A phenylalanine, following a leucine and a proline in a loop, offers a binder a distinctly hydrophobic surface on this target, a nucleotidyltransferase from a Chthoniobacterales bacterium. All structures and outcomes here are computed rather than measured, so each change in binding is a prediction.

Target sequence: MPEKVPRTDFSRALKALTSQPIEFVLIGGLAAIVHGAGRSTYDVDVVYNRTPENFRLIVKALAPFRPYLRGVAPNLPFVLDERTLRNGLNFTLLTAIGGIDLLGEVAGGTYRDLVPHARRVRGFGCEFLAINLDKLIELKRFAGRAKDQEVIAELEALRQDKIASAEQKRPDHF

Starting minibinder, 80 residues: MLSKRLEKQFKRFLRFYYSLAPHAKSEKEAKELLEALLNQFIKEYGVTKKEQKELKKLMRKEFKKIVKKHKRRWRRRRGY

Here is the predicted structure of the unmutated complex.
């Protein structure tokens, strides 16, 4: 029988992640929503910087929510600690506050590769870095998933809309 | 056989599994954990069926090493 997974409380998840000075960039479906996409998503996807200090901060922020790995029975041994973060790379976590994906590397690169393409945004009652629209489209294309084709088209339309709006606001030459 | 990139990711996978396996209560639990984690790896990296056979063969070899290393601890836990 399929086991129900708690829906992610995005505000609580982002507040947990921003409760410490964790280096991360929001990507994925929630980043698309931040850019105005009209779609649902179930997880918070972040690319996190893989440094010892950042591991410590992530553990402090998330360990209280009893994280375990999606697709791994919760009774099997998993502990989110500095050692598991150091030894792993990408973690698809289920927590008491929802699904949180900690991605050390994606097809588009690492935290260091993505930060120049991120901007600080305010949403869900907190501030954080989110990947910009151009890079988000690129990341979705790298993933190559069939389910993302409609999302890519929507994001491309949003990008085109923002370009047209910016050009419309420029002063007339006459 | 395995691409250079997949081989690198598999070595990281092994280190990750080795960090968790000692916390298993039994050989059965360690094997269940391995199978769950390997399925996630296969899905994450788009591993082909041909590559899956090779990975499972490698993991069977590595699992024997883990069982050998932790045999006494898992025996004591069962009250041998």
């Amino acid at each position: 029988m399929p086991e129900k997974v708690p829906r992610t409380d995005f505000s609580r998840a982002l507040k947990a992640l921003t409760s410490q000075p964790i280096e991360f960039v929001l990507i994925g479906g929630l980043a698309a929503i931040v850019h105005g996409a009209g779609r649902s998503t179930y997880d918070v996807d972040v690319v996190y910087n893989r440094t010892p200090e950042n591991f410590r901060l992530i553990v402090k922020a998330l360990a209280p929510f009893r994280p375990y790995l999606r697709g791994v029975a919760p009774n099997l041994p998993f502990v989110l600690d500095e050692r598991t973060l150091r030894n792993g790379l990408n973690f698809t976590l289920l927590t008491a506050i929802g699904g949180i994906d900690l991605l050390g590397e994606v097809a588009g690169g690492t935290y260091r590769d993505l930060v120049p393409h991120a901007r600080r945004v305010r949403g869900f009652g907190c501030e954080f870095l989110a990947i910009n629209l151009d890079k988000l489209i690129e990341l979705k294309r790298f993933a190559g998933r069939a389910k993302d084709q409609e999302v890519i088209a929507e994001l491309e339309a949003l990008r085109q809309d923002k370009i047209a709006s910016a050009e419309q606001k420029r002063p007339d030459h006459f | 056989m395995l691409s250079k990139r997949l081989e690198k990711q598999f070595k990281r996978f092994l280190r990750f599994y080795y960090s968790l396996a000692p916390h298993a209560k039994s050989e059965k639990e360690a094997k269940e954990l391995l199978e769950a984690l390997l399925n996630q790896f296969i899905k994450e990296y788009g591993v082909t069926k041909k590559e899956q056979k090779e990975l499972k063969k490698l993991m069977r070899k590595e699992f024997k090493k883990i069982v050998k290393k932790h045999k006494r601890r898992w025996r004591r836990r069962r009250g041998y």

That phenylalanine is the target's Phe78. The binder faces it and its surroundings with two helices. From the first, Phe16 packs against target Leu69, Phe78, Phe91 and their neighbours, while the second runs past target Val72, Leu76 and Pro77. Binder residues discussed below are all numbered under 50, and target residues 50 or above. Each design modifies the reference, the best sequence so far, and is compared with it.

## Design 1: The second helix

Glu29Leu, Glu32Lys and Leu33Tyr alter binder residues that rest on the target's loop: Glu29 on Leu76 and Pro77, Glu32 on Leu76, and Leu33 on Pro77. The design ranks far worse. It has no reliable pose, so the effects of the changed charges and the larger ring cannot be separated.

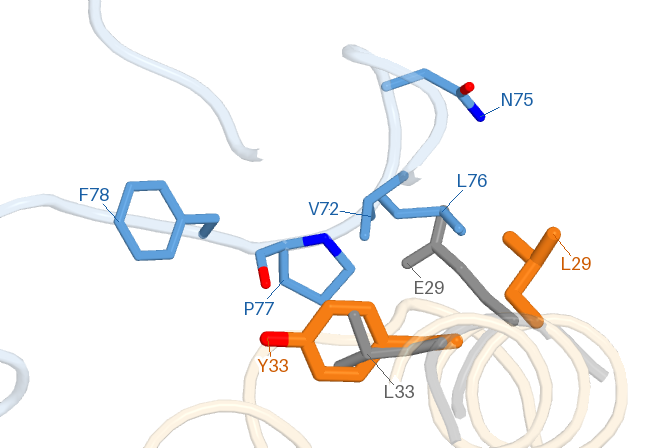
Leu33Tyr and Glu29Leu overlaid on the reference pose near target Leu76 and Pro77, with old side chains gray, new ones orange and target residues blue. In every panel, a dashed line is a polar contact in that particular model; a bond that most other predictions lack is treated as absent in the text.

## Design 2: Positions 12, 19 and 32

The replacements are Arg12Ile, Ser19Tyr and Glu32Ile. Binder Arg12 hydrogen-bonds to the backbone of target Gly88 and packs on Leu89, although it lies near the like-charged Arg50. Ser19 touches Asn87, and Glu32 touches Leu76.

The modelled interface deteriorates. Ile12 keeps only Leu89, Tyr19 spreads across Arg83, Thr84 and Asn87, and Ile32 makes no lasting contact. The pose shifts, and binder Phe16 and Leu20 both leave Phe78, which may cost more than the tyrosine adds.

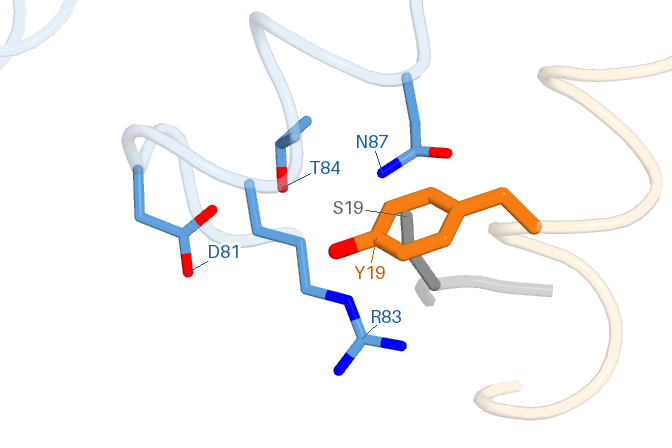
Ser19Tyr beside target Arg83, Thr84 and Asn87.

## Design 3: Positions 5, 23 and 37

Arg5Phe and His23Glu change the first helix, and Leu37Met the second. Arg5 has no stable partner, His23 rests on target Pro77, and Leu37 grazes Leu69 and Val72.

This design ranks far better and becomes the reference. Phe5 packs on target Val106 and Ala107, Glu23 stays on Pro77, and Met37 brushes Val72. Binder Lys8 also gains a salt bridge with Glu105. A ring covering a new hydrophobic patch is a plausible explanation, but no replacement is tested alone.

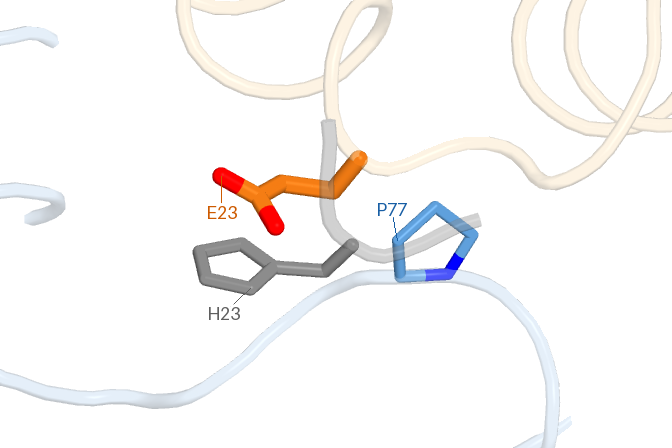
His23Glu next to target Pro77.

## Design 4: Positions 15, 20 and 36

Here Arg15Ala, Leu20Val and Ala36Ile come together. Arg15 lightly contacts target Arg86 and Asn87, Leu20 packs on Phe78, and Ala36 sits against Val72. The combination is expected to hurt greatly, and no dependable pose emerges. Valine may be too short to reach Phe78, or isoleucine too bulky beside Val72.

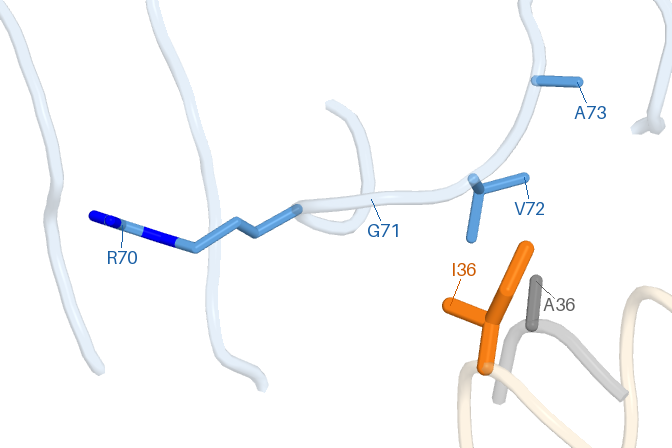
Ala36Ile beside the target loop from Arg70 to Ala73.

## Design 5: Positions 29, 32 and 33

Glu29Asn, Glu32Asp and Leu33Phe return to the second helix, where Glu29 and Leu33 both lie on target Leu76 and Pro77, and Glu32 skims Leu76. The modelled interface deteriorates sharply. Asn29 retains only Leu76, and Asp32 has no steady partner. Phe33 leaves Pro77 and reaches Leu69 and Val72, while binder Phe16 loses Leu69. The new ring may be disturbing the existing packing.

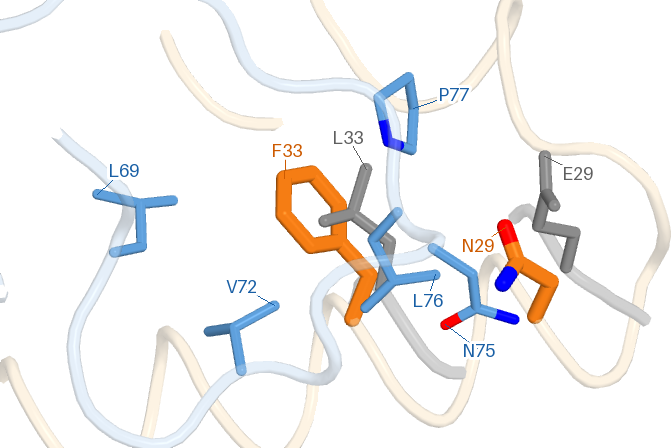
Leu33Phe and Glu29Asn with target Leu69, Val72, Leu76 and Pro77.

## Design 6: Positions 16, 24 and 32

Phe16Val is combined with Ala24Gln and Glu32Met. Phe16 nestles among target Leu69, Phe78, Asn87, Gly88 and Phe91. Ala24, in a binder loop, is just within reach of Pro77, as Glu32 is of Leu76.

The result ranks far worse. Val16 holds only Phe91, Gln24 packs on Pro77, and Met32 makes no consistent contact. Binder Glu29 and Leu33 both lose Pro77. The likeliest cause is that valine cannot fill the space left by the ring, though the other replacements may contribute.

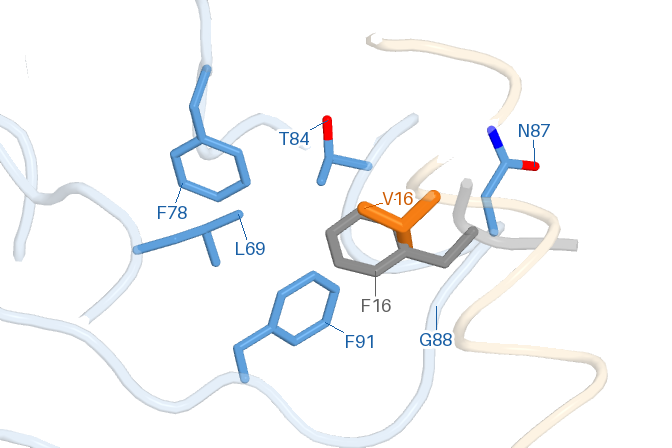
Phe16Val among target Leu69, Phe78, Asn87 and Phe91.

## Design 7: Position 33 alone

Leu33Phe is now the only replacement, exchanging the leucine that lies on target Leu76 and Pro77. It is expected to hurt severely. The ring again trades Pro77 for Leu69 and Val72, and binder Glu29 loses Pro77 too. This replacement could by itself account for Design 5. Touching more hydrophobic residues need not mean a better fit, and leucine's shape seems to suit this loop.

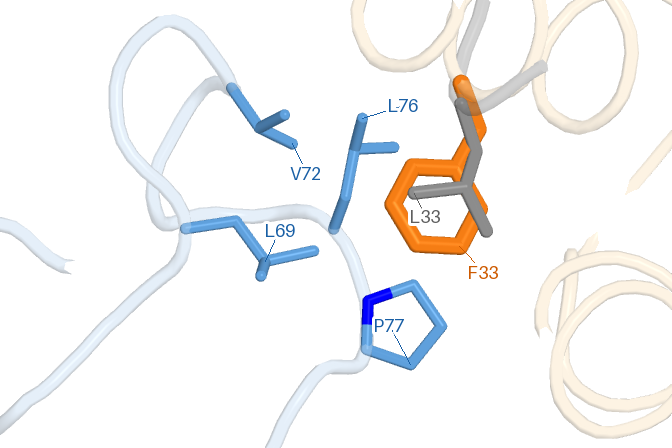
Leu33Phe amid target Leu69, Val72, Leu76 and Pro77.

## Design 8: Positions 5, 8 and 32

Phe5Met, Lys8Gln and Glu32Lys replace the ring on target Val106 and Ala107, the salt-bridge partner of Glu105, and a glutamate at the fringe of Leu76. The design ranks far worse, with no trustworthy placement on the target. Losing both the ring and the charge pair may loosen the first helix, although the charge reversal at 32 cannot be ruled out.

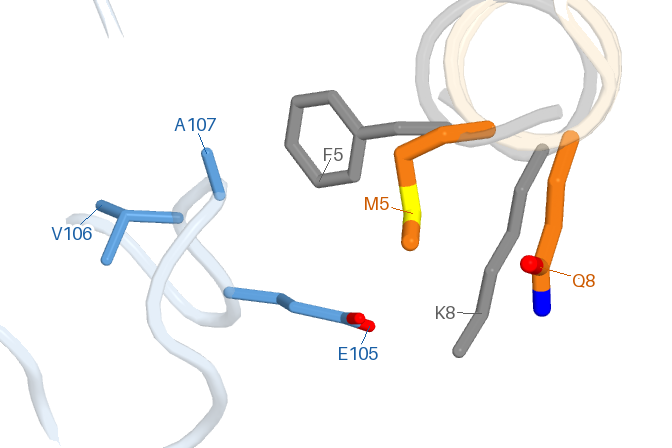
Phe5Met and Lys8Gln overlaid on the reference pose beside target Glu105, Val106 and Ala107.

## Design 9: Position 36 alone

Ala36Gly removes the methyl group that packs on target Val72. The modelled interface improves, and this becomes the reference. Gly36 only brushes Gly71 and Val72, but binder Met37 now packs on Leu69. Glycine usually destabilizes a helix, yet here the extra room may let the helix settle against the target's loop. That reading also fits the result with isoleucine in Design 4.

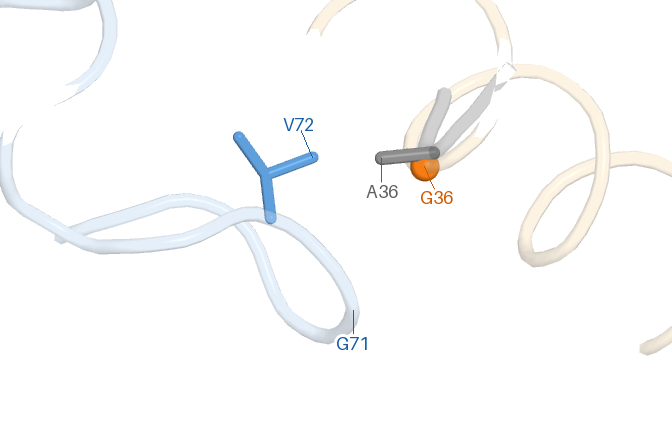
Ala36Gly facing target Gly71 and Val72.

## Design 10: Positions 5, 33 and 40

The replacements are Phe5Leu, Leu33Trp and Gln40Ser. In the reference, Phe5 covers target Val106 and Ala107, Leu33 covers Leu76 and Pro77, and Gln40 lies against Arg70 and Thr92.

Together they are expected to hurt badly. Leu5 slips to Glu105 and Ala107, and Ser40 scarcely reaches its partners. Trp33 adds a hydrogen bond to Asn75, but binder Leu20 moves from Phe78 to Leu76. The large ring may be rearranging the core while the shorter side chains give up packing at the edges.

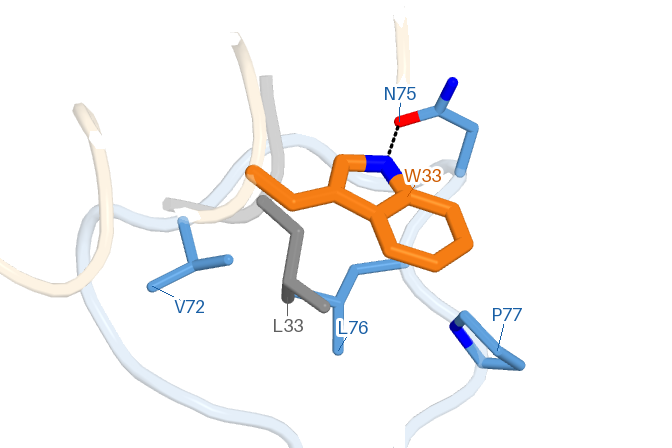
Leu33Trp near target Asn75, Leu76 and Pro77.

## Design 11: Positions 32, 44 and 45

Glu32Met, Glu44Asp and Tyr45Asn all fall in the second helix. Glu32 grazes target Leu76, Glu44 packs on Thr92 close to the like-charged Asp101, and Tyr45 hydrogen-bonds to Asn90.

The design ranks better, and all three carry forward. Met32 remains marginal and Asn45 has no stable contact, but Asp44 hydrogen-bonds to Thr92, and binder Gln9 gains a hydrogen bond to the Glu105 backbone. The shorter acid may ease repulsion from Asp101, though the credit belongs to the set.

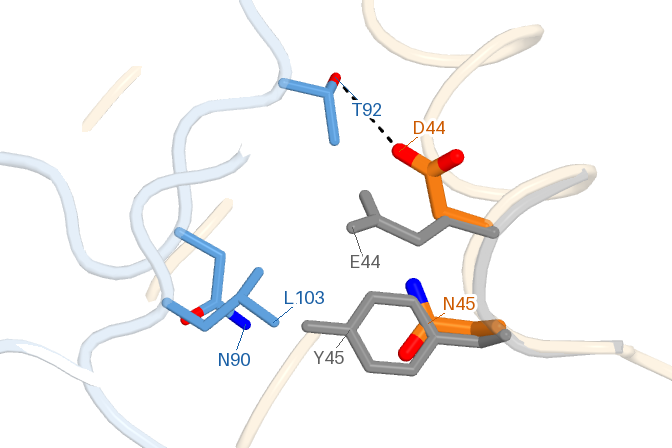
Glu44Asp and Tyr45Asn near target Asn90, Thr92 and Leu103.

## Design 12: Positions 29, 33 and 45

Glu29Gln and Leu33Phe accompany Asn45Tyr. Glu29 touches target Leu76, Leu33 touches Leu76 and Pro77, and Asn45 has no regular partner. The modelled interface deteriorates markedly. Gln29 keeps Leu76 and Tyr45 recovers its bond to Asn90, while binder Gln9 loses its bond to Glu105. Phe33 once more leaves Pro77 for Leu69 and Val72, making it the main suspect given Design 7.

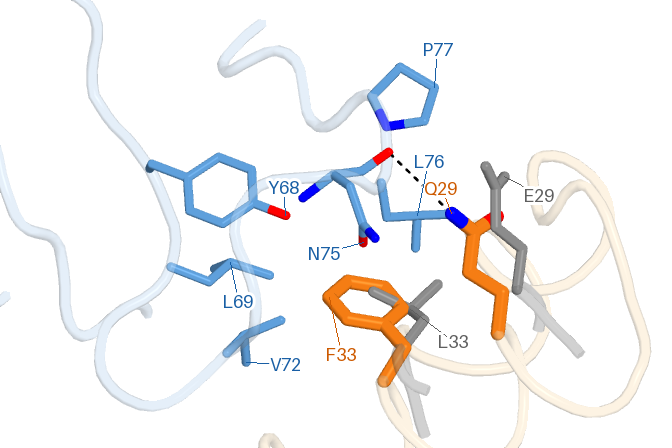
Leu33Phe and Glu29Gln with target Leu69, Val72, Leu76 and Pro77.

## Design 13: Position 43 alone

Lys43Ile changes a second-helix residue with no persistent target contact. The design ranks about the same, and the reference stays. Isoleucine finds no partner either, and added hydrophobicity presumably offers little with nothing to pack against.

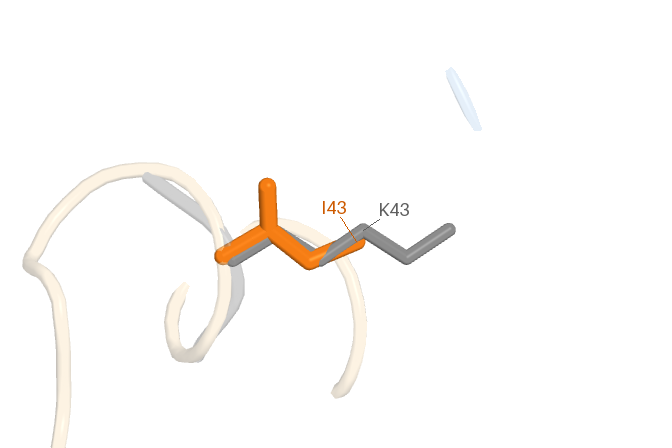
Lys43Ile, with no target residue near enough to draw.

## Design 14: Positions 3, 29 and 33

Ser3Thr joins Glu29Gln and Leu33Phe. Ser3, in a binder loop, has no steady contact, while Glu29 rests on target Leu76 and Leu33 on Leu76 and Pro77.

This set is expected to hurt. Thr3 remains free, Gln29 keeps Leu76, and binder Arg12 loses a hydrogen bond to the Arg86 backbone. Phe33 adds Val72 but this time retains Pro77. That may explain why the setback is milder than in other Phe33 designs, though the ring still appears to fit less well than leucine.

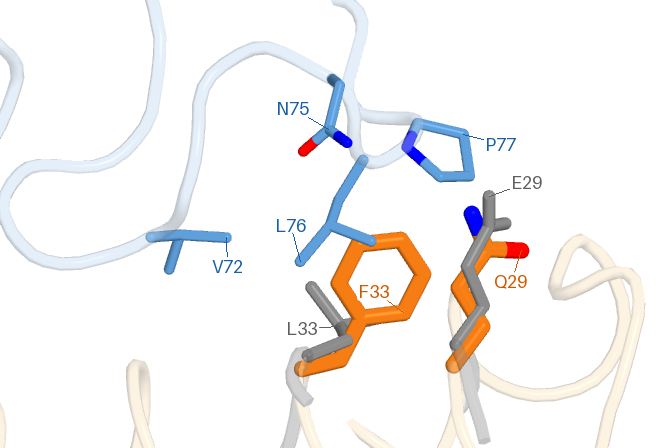
Leu33Phe and Glu29Gln beside target Val72, Leu76 and Pro77.

## Design 15: Positions 5, 23 and 36

Phe5Ile, Glu23Asp and Gly36Tyr alter the binder's contacts with target Val106 and Ala107, with Pro77, and with Gly71 and Val72, respectively. The design ranks far worse and yields no credible pose. Tyrosine probably crowds a spot where glycine outranks even alanine, but the other replacements may share the blame.

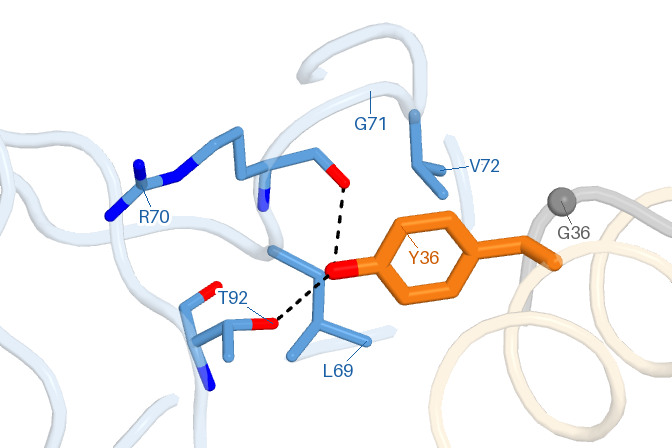
Gly36Tyr near target Leu69, Arg70, Gly71 and Val72.

## Design 16: Position 15 alone

Arg15Ala trims a side chain that packs on target Asn87. The modelled interface is essentially unchanged in quality, and the reference is kept. Ala15 only skims Asn87, and binder Arg12 loses its bond to the Arg86 backbone. These contacts seem dispensable, which points to Leu20Val or Ala36Ile as the trouble in Design 4.

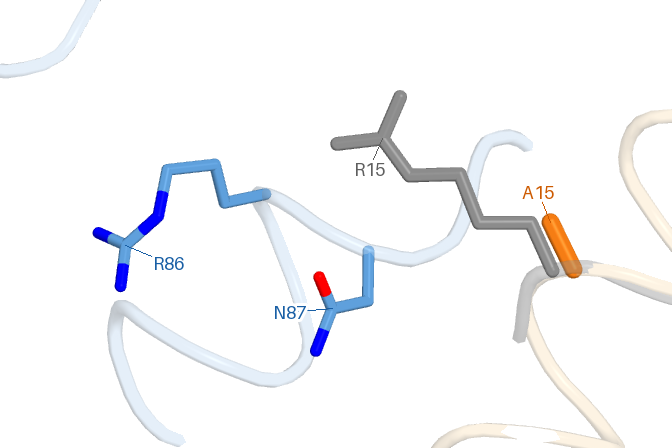
Arg15Ala beside target Arg86 and Asn87.

## Design 17: Positions 9, 37 and 44

The replacements are Gln9Arg, Met37Lys and Asp44Met. Gln9 hydrogen-bonds to target Asn90 and the Glu105 backbone, Met37 packs on Leu69, and Asp44 hydrogen-bonds to Thr92. The design ranks far worse, and its pose is too uncertain to interpret. Placing a charge against Leu69 or disrupting the polar pairings could each be responsible.

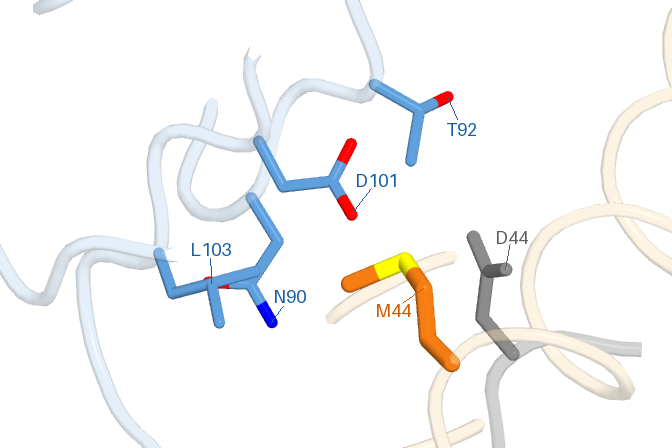
Asp44Met near target Asn90, Thr92, Asp101 and Leu103.

## What the predictions favor

Design 11 is the best overall, ranking far better than the start with a confidently predicted interface. It carries Arg5Phe, His23Glu, Glu32Met, Ala36Gly, Leu37Met, Glu44Asp and Tyr45Asn.

Final sequence: MLSKFLEKQFKRFLRFYYSLAPEAKSEKEAKMLLEGMLNQFIKDNGVTKKEQKELKKLMRKEFKKIVKKHKRRWRRRRGY

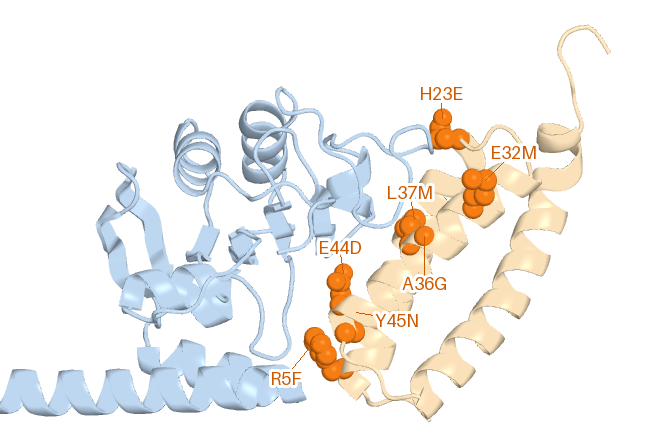
The final complex, with the target pale blue, the binder pale orange and side chains that differ from the start as orange spheres.

The predictions favor a hydrophobic centre of well-matched sizes: binder Phe16 among target Leu69, Phe78 and Phe91, Leu20 on Phe78, Leu33 on Leu76 and Pro77, and Met37 on Leu69. Position 36 does best with glycine facing Gly71 and Val72. At the edge, Phe5 covers Val106 and Ala107, and every design replacing it ranks far worse, though always alongside other changes.

Around this centre, the favored design pairs binder Lys8 with target Glu105, Gln9 with Asn90 and the Glu105 backbone, Arg12 with the Arg86 and Gly88 backbone, and Asp44 with Thr92. Binder positions 15 and 43 tolerate the replacements tried.

The single replacements give the firmest guidance: avoid phenylalanine at 33 and keep 36 minimal. The combined ones also argue against other aromatic rings at 33, shrinking 16 or 20, and a positive charge at 37.